User: The target, a polymerase beta nucleotidyltransferase domain-containing protein from unclassified Ignavibacteria, is: MNEIGKLKLKITKVLESREDLVFAYLFGSRVKDCIRFGSDLDLALYFKTDPDILEIGGLVTQLELTVDIKIDIIKLNELPIQNPVLAYNILSEGILLFCKDITLANNYKKETLVGYFDFQPMHEKFNKRFLERLTTNNFAR

The starting nanobody is: QVQLQESGGGLVQPGGSLRLSCAASGTSFIILDMGWYRQAPGKERELVASIRGGFFIKYAESVEGRFTISRDNVKNTLYLQMNSLKPEDTAMYYCRDEFTESWGQGTQVTVSS

Predicted structure:
């Protein structure tokens, strides 16, 4: 396993060991660019229960001590409503680090697609037809 | 320690079909983010199809409708079903684990009349 994969495994071990996390994505800048250029390594986390600021800050500190890279954390839970484009980009282009509950992750994917297409200035008929295809054929079929 | 082994390439006539396989070993927990890439002589390696998070599938425009990516979680194997093959599909095909950024050794696909 190369250095980039080892770094991702270190991050995954820390995050997966936490009982309050259900699944997590790595997104944004490539890991090698974070090492070479000092850009933040972006993590998107889905929490079992809503964390407070101190819990997130503590997690950032723990991760930064483990990997010696600046860490930025985004909460996924309400992201499909708050920033539907970002939620869609994380799921479609990001790297899933782990998933403890596939049913919840599938429901989150559905919410993200609904939020993404509702955000786009599209005709109501098109949105309904698209959603009907998703519910009829399941995601990733 | 992730090792990727492609198979199923070969020589086929235009319009024919092939099914590529990529067996993954050396890891048991990170196989949800994978893709197929190809490289023709003198060209850059390009994405053909990918699965992200086990659910988001993307295809290159040049292969959409003709190629189908899928995976078998029990066998830890990624597949690429290639139908209606054209001479321009001739390339070395590589499997990639996006998590570790590891590449397989490749399998040659040659489409010639």
């Amino acid at each position: 396993m190369n250095e980039i994969g080892k770094l991702k495994l270190k991050i995954t071990k820390v995050l997966e060991s936490r009982e309050d996390l259900v699944f997590a994505y790595l997104f944004g800048s490539r890991v090698k660019d974070c090492i070479r250029f000092g850009s933040d390594l972006d993590l998107a986390l889905y929490f079992k229960t809503d964390p407070d600021i101190l819990e997130i800050g503590g997690l950032v500190t723990q991760l930064e001590l483990t990997v010696d890279i600046k860490i930025d954390i985004i909460k996924l839970n309400e992201l499909p409503i708050q920033n539907p484009v970002l939620a869609y980009n994380i799921l479609s282009e990001g790297i899933l680090l782990f998933c403890k509950d596939i049913t919840l992750a599938n429901n989150y994917k559905k919410e993200t697609l609904v939020g993404y297409f509702d955000f786009q200035p599209m005709h109501e008929k098109f949105n309904k037809r698209f959603l009907e295809r998703l519910t009829t054929n399941n995601f990733a079929r | 320690q992730v090792q990727l082994q492609e198979s199923g390439g070969g020589l086929v006539q235009p319009g024919g079909s092939l099914r590529l396989s990529c067996a993954a070993s050396g890891t048991s927990f990170i196989i949800l983010d994978m893709g197929w890439y190809r490289q023709a002589p003198g060209k850059e390696r390009e994405l053909v199809a990918s699965i992200r998070g086990g659910f988001f599938i993307k295809y290159a425009e040049s292969v959409e409708g003709r190629f189908t990516i899928s995976r078998d979680n029990v066998k830890n194997t990624l597949y690429l079903q290639m139908n209606s093959l054209k001479p321009e599909d001739t390339a070395m095909y590589y499997c990639r684990d996006e998590f570790t950024e590891s590449w397989g050794q490749g399998t040659q696909v040659t489409v010639s009349s």

Where does it sit?

Model: Numbering each chain sequentially, it covers the target strand around I95 and L96 and helices bearing K8, Y88 and K109. All structures and binding effects here are computed, so they may be mistaken.

User: True or false: nanobody substitutions D33N/I57L would outperform the starting parent.

Model: True, by prediction, and this design becomes the parent. In CDR1, N33 keeps aspartate's hydrogen bond to the target's L96 backbone without its charge, which may suit this greasy strand. Position 57 only grazes the target either way. Neither substitution is tested alone.

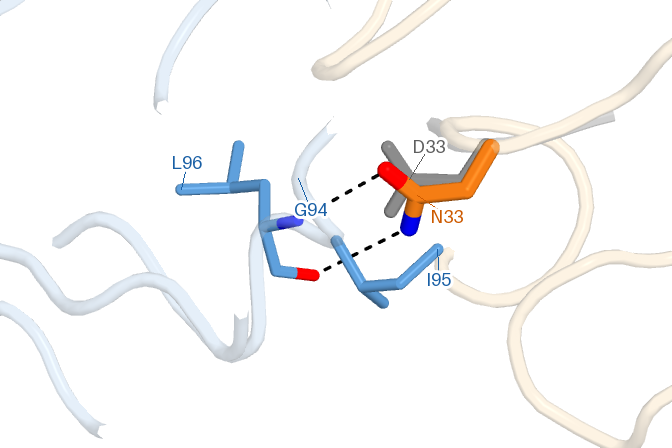
D33N beside target G94, I95 and L96, with the old side chain gray, the new orange and target residues blue. Here and below, any dashes link polar atoms that lie close in one sampled model; some don't hold up in repeat predictions, and the text doesn't count them.

User: Claim: E101A and the parent bind about equally. True or false?

Model: False; predicted binding is worse. In CDR3, E101 packs against target I4 and forms a salt bridge with K8. Alanine does neither, which probably explains the drop.

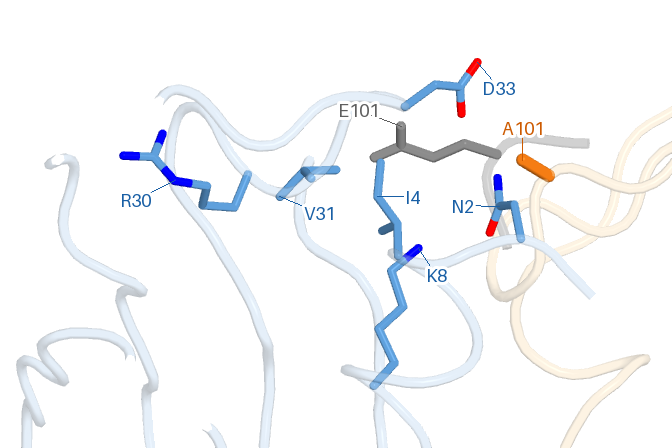
E101A near target N2, I4 and K8.

User: Could N33I boost binding?

Model: No, predicted binding falls sharply, with no reliable pose. Isoleucine's side chain cannot hydrogen-bond to the target's L96 backbone, a likely anchor.

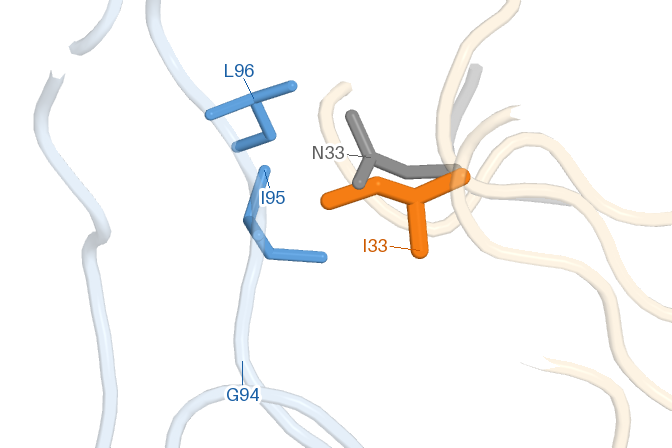
N33I laid onto the parent's pose, beside target G94, I95 and L96.

User: Does binding survive F99N intact?

Model: No, it is expected to weaken. The CDR3 phenylalanine lies against target G5, K8, I95 and L97. Asparagine trades that packing for a hydrogen bond to the L96 backbone, and the nanobody shifts. This spot seems to prefer nonpolar bulk.

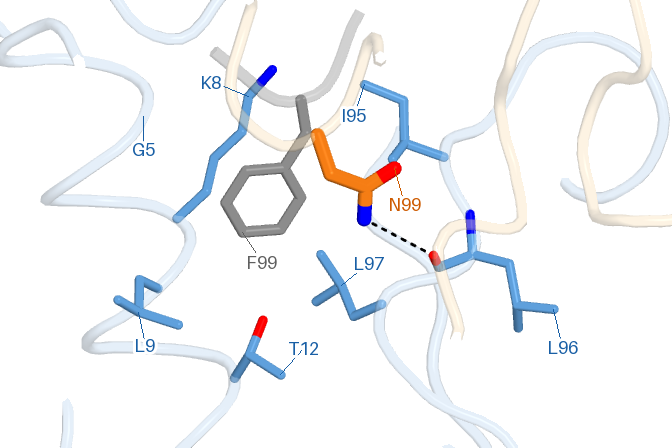
F99N among target G5, K8, I95 and L97.

User: Which way does affinity move with L32F/K58Q?

Model: Predicted affinity stays about level, so the parent stays. In a shifted pose, F32 in CDR1 reaches target L96, C99 and I102, where leucine only brushed L96. Position 58 in CDR2 loses its salt bridge to target E93. Gain and loss may cancel.

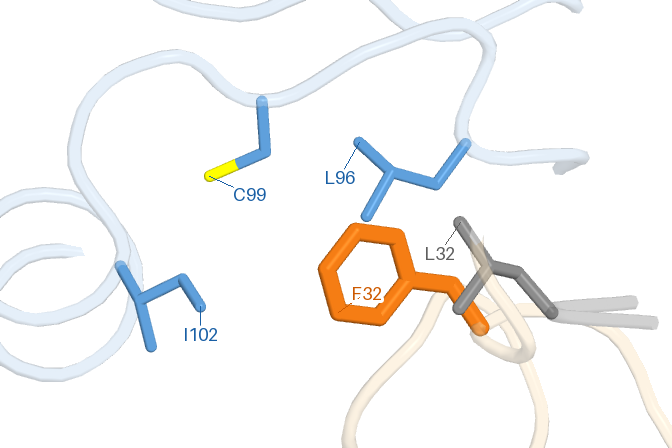
L32F beside target L96, C99 and I102.

User: How does L32S/F55Y/Y59L change affinity?

Model: The prediction is lower affinity. Positions 32 and 59 lose their faint contacts, while Y55 in CDR2 keeps phenylalanine's packing on target K109 and adds A105. The pose moves, and no single cause stands out.

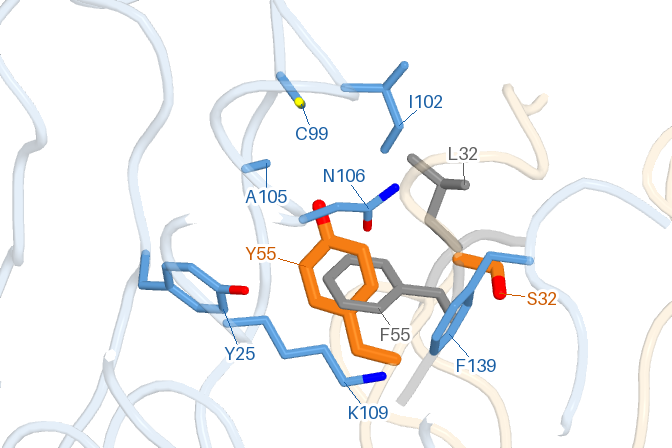
F55Y and L32S near target I102, A105 and K109.

User: True or false: I30S/G53N would outperform the parent.

Model: False; it is predicted to do far worse, with no dependable pose. I30 only grazes target M1. G53 sits by target Y25 and L96, where a side chain may not fit, though either substitution could be responsible.

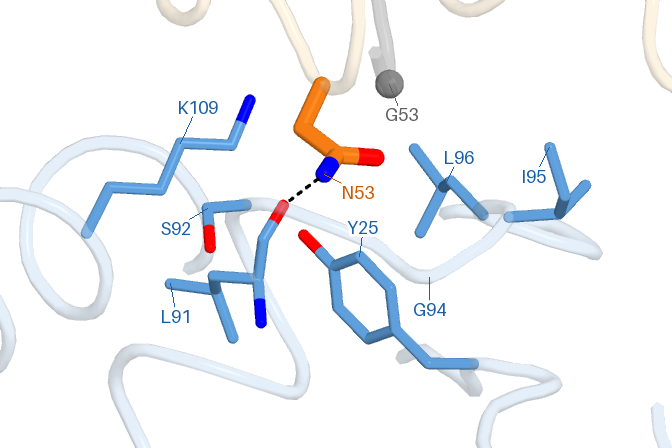
G53N near target Y25, G94 and L96.

User: Claim: F29Y/F56W/F99M and the parent bind about equally. True or false?

Model: False; modelled binding improves, making this the parent. Y29 gains contact with target L9. The larger ring of W56 keeps target Y88, L91, S92 and L113 and adds K109. M99 retains packing on target K8, I95 and L97. Fuller packing may help, but the credit cannot be divided.

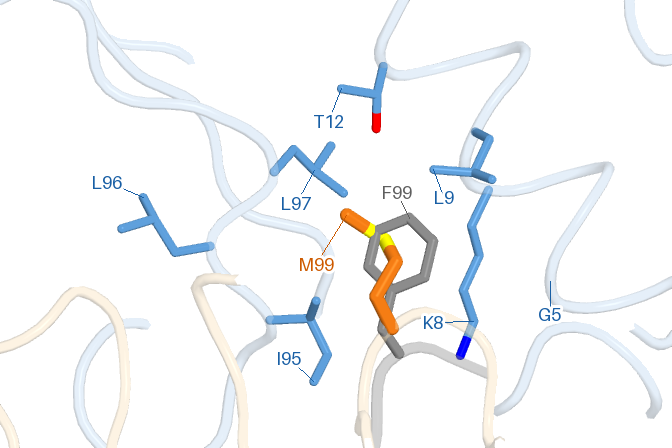
F99M among target K8, L9, I95 and L97.

User: Could T100M boost binding?

Model: Yes, the prediction improves, and the substitution is kept. Threonine touches target M1; methionine, in a shifted pose, lies against G5 and L9. Its long nonpolar chain plausibly covers this helix face better.

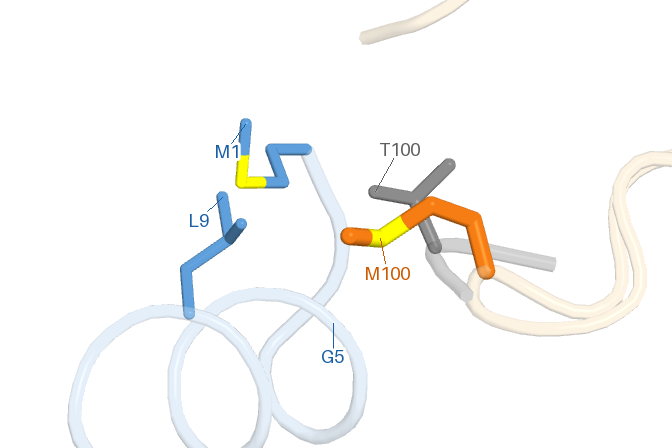
T100M near target M1, G5 and L9.

User: Does binding survive Y29R intact?

Model: Yes, predicted binding is about the same, and the parent stays. Y29 has no steady contact in this parent, and arginine only skims target T12, E16 and L97, so the position looks peripheral.

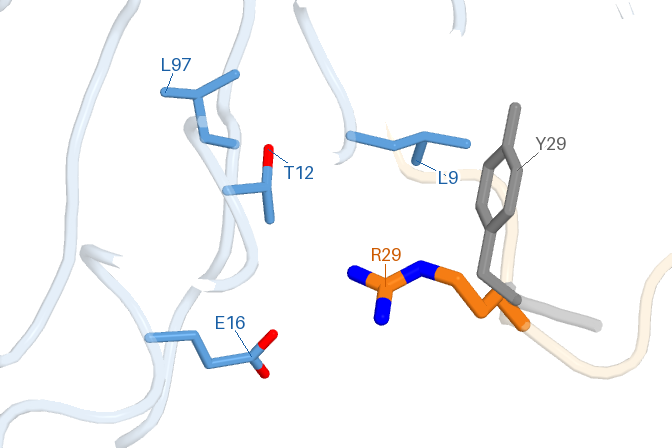
Y29R near target T12, E16 and L97.

User: Which way does affinity move with S28T/K58E?

Model: Steeply downward, by prediction. Position 28 makes no lasting contact either way. K58 grazes target S92 and E93, whereas glutamate forms salt bridges with R129 and R133. Those gains don't explain the loss; repulsion from E93 is one possibility.

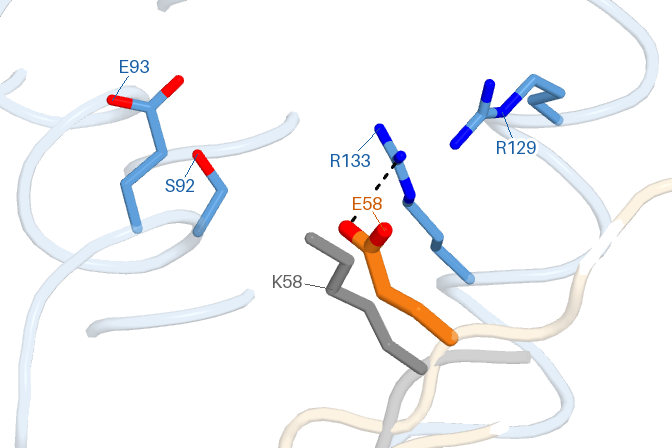
K58E with target S92, E93, R129 and R133.

User: How does Y29P/N33S/M99F change affinity?

Model: It is predicted to drop greatly. Position 29 stays out of contact, and F99 matches methionine's contacts. S33 loses the hydrogen bond to target L96, the pose shifts, and nanobody R52 loses its bond to the target's G94 backbone. The short serine is the likeliest cause, though proline could distort CDR1.

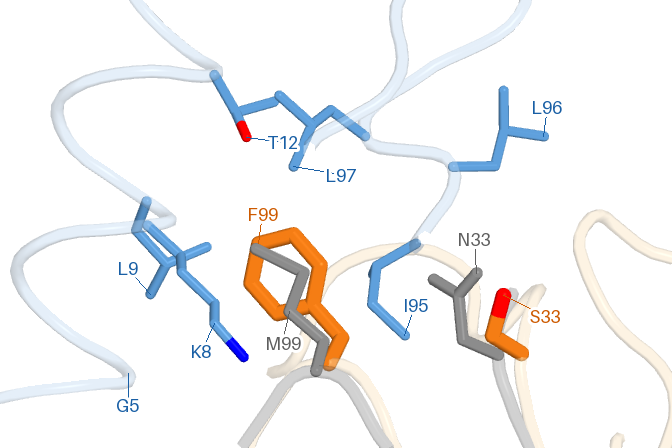
M99F and N33S near target K8, I95, L96 and L97.

User: True or false: L32Y would outperform the parent.

Model: False; it is expected to underperform. Tyrosine adds target F98 and C99 to leucine's L96 contact, but nanobody N33 loses packing on L96, and F55 on I102 and A105. The new side chain seems to gain at its neighbours' expense.

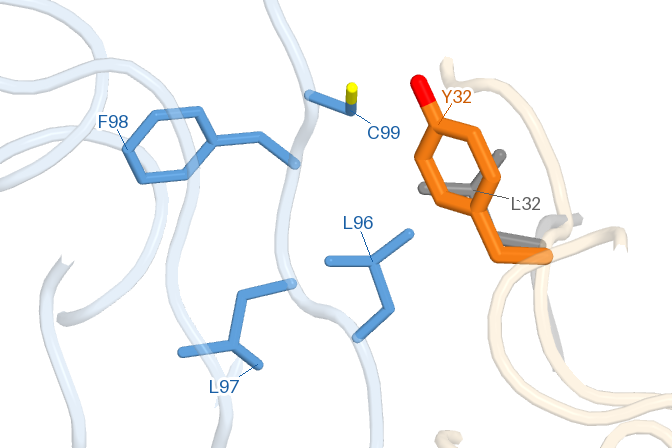
L32Y beside target L96, F98 and C99.

User: Claim: N33T/R52M/K58R and the parent bind about equally. True or false?

Model: False; computed binding is far worse, with no trustworthy pose. N33 and R52 hydrogen-bond to the target backbone at L96 and G94, and replacing both probably loosens the grip on that stretch. K58 makes only light contact, but no substitution is isolated.

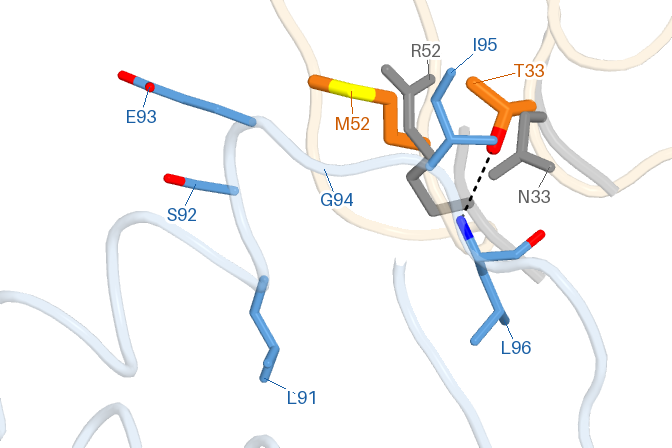
R52M and N33T near target G94, I95 and L96.

User: Could N33S/F55E boost binding?

Model: No, predicted binding is much weaker, and no convincing pose emerges. Besides replacing N33, this puts a charge where F55 packs against target L96, I102, A105 and K109. Either change could be costly.

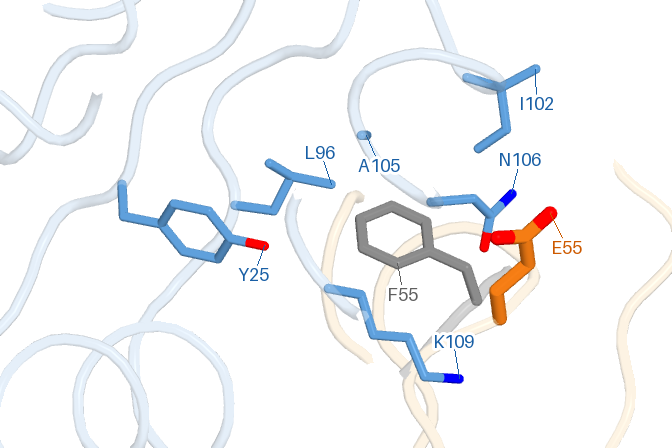
F55E laid onto the parent's pose, near target L96, I102, A105 and K109.

User: Does binding survive E101R intact?

Model: No, it weakens in the prediction. Arginine swaps the salt bridge to target K8 for one to target D33, and nanobody M99 loses contact with L97. As with alanine, losing the K8 pairing appears to matter.

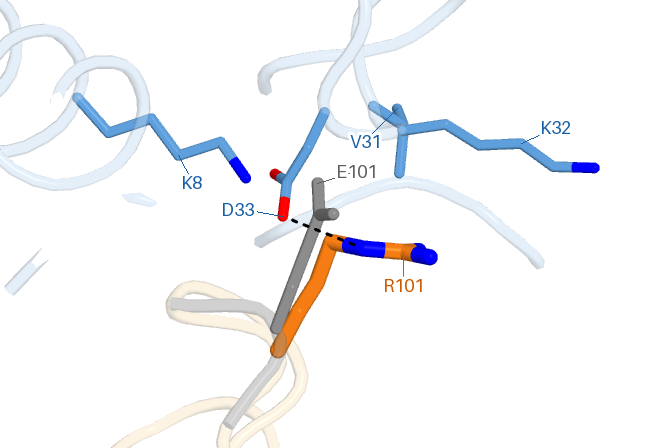
E101R near target K8 and D33.

User: Which design is best overall?

Model: The one carrying F29Y/D33N/F56W/I57L/F99M/T100M, predicted to bind far better than the start: QVQLQESGGGLVQPGGSLRLSCAASGTSYIILNMGWYRQAPGKERELVASIRGGFWLKYAESVEGRFTISRDNVKNTLYLQMNSLKPEDTAMYYCRDEMMESWGQGTQVTVSS

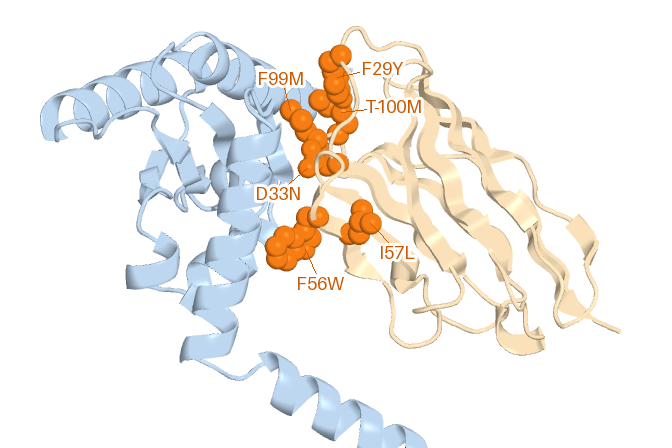
The final complex, target pale blue and nanobody pale orange, with side chains that differ from the start as orange spheres.

User: What does this target want from a binder?

Model: The predictions favor polar anchors surrounded by nonpolar packing. Nanobody N33 and R52 hydrogen-bond to the target backbone at L96 and G94, and E101 pairs with target K8. Aromatics at 55 and 56 cover the helices around target K109 and Y88. Methionine or phenylalanine at 99 lies against target I95 and L97, methionine at 100 against G5 and L9, and leucine at 32 against L96.

They disfavor isoleucine at 33, tyrosine at 32, asparagine at 99, and alanine or arginine at 101. Serine or threonine at 33, a side chain at 53, and glutamate at 55 or 58 also look risky, though these appear only in combinations. A new contact is no sure gain when it displaces existing ones.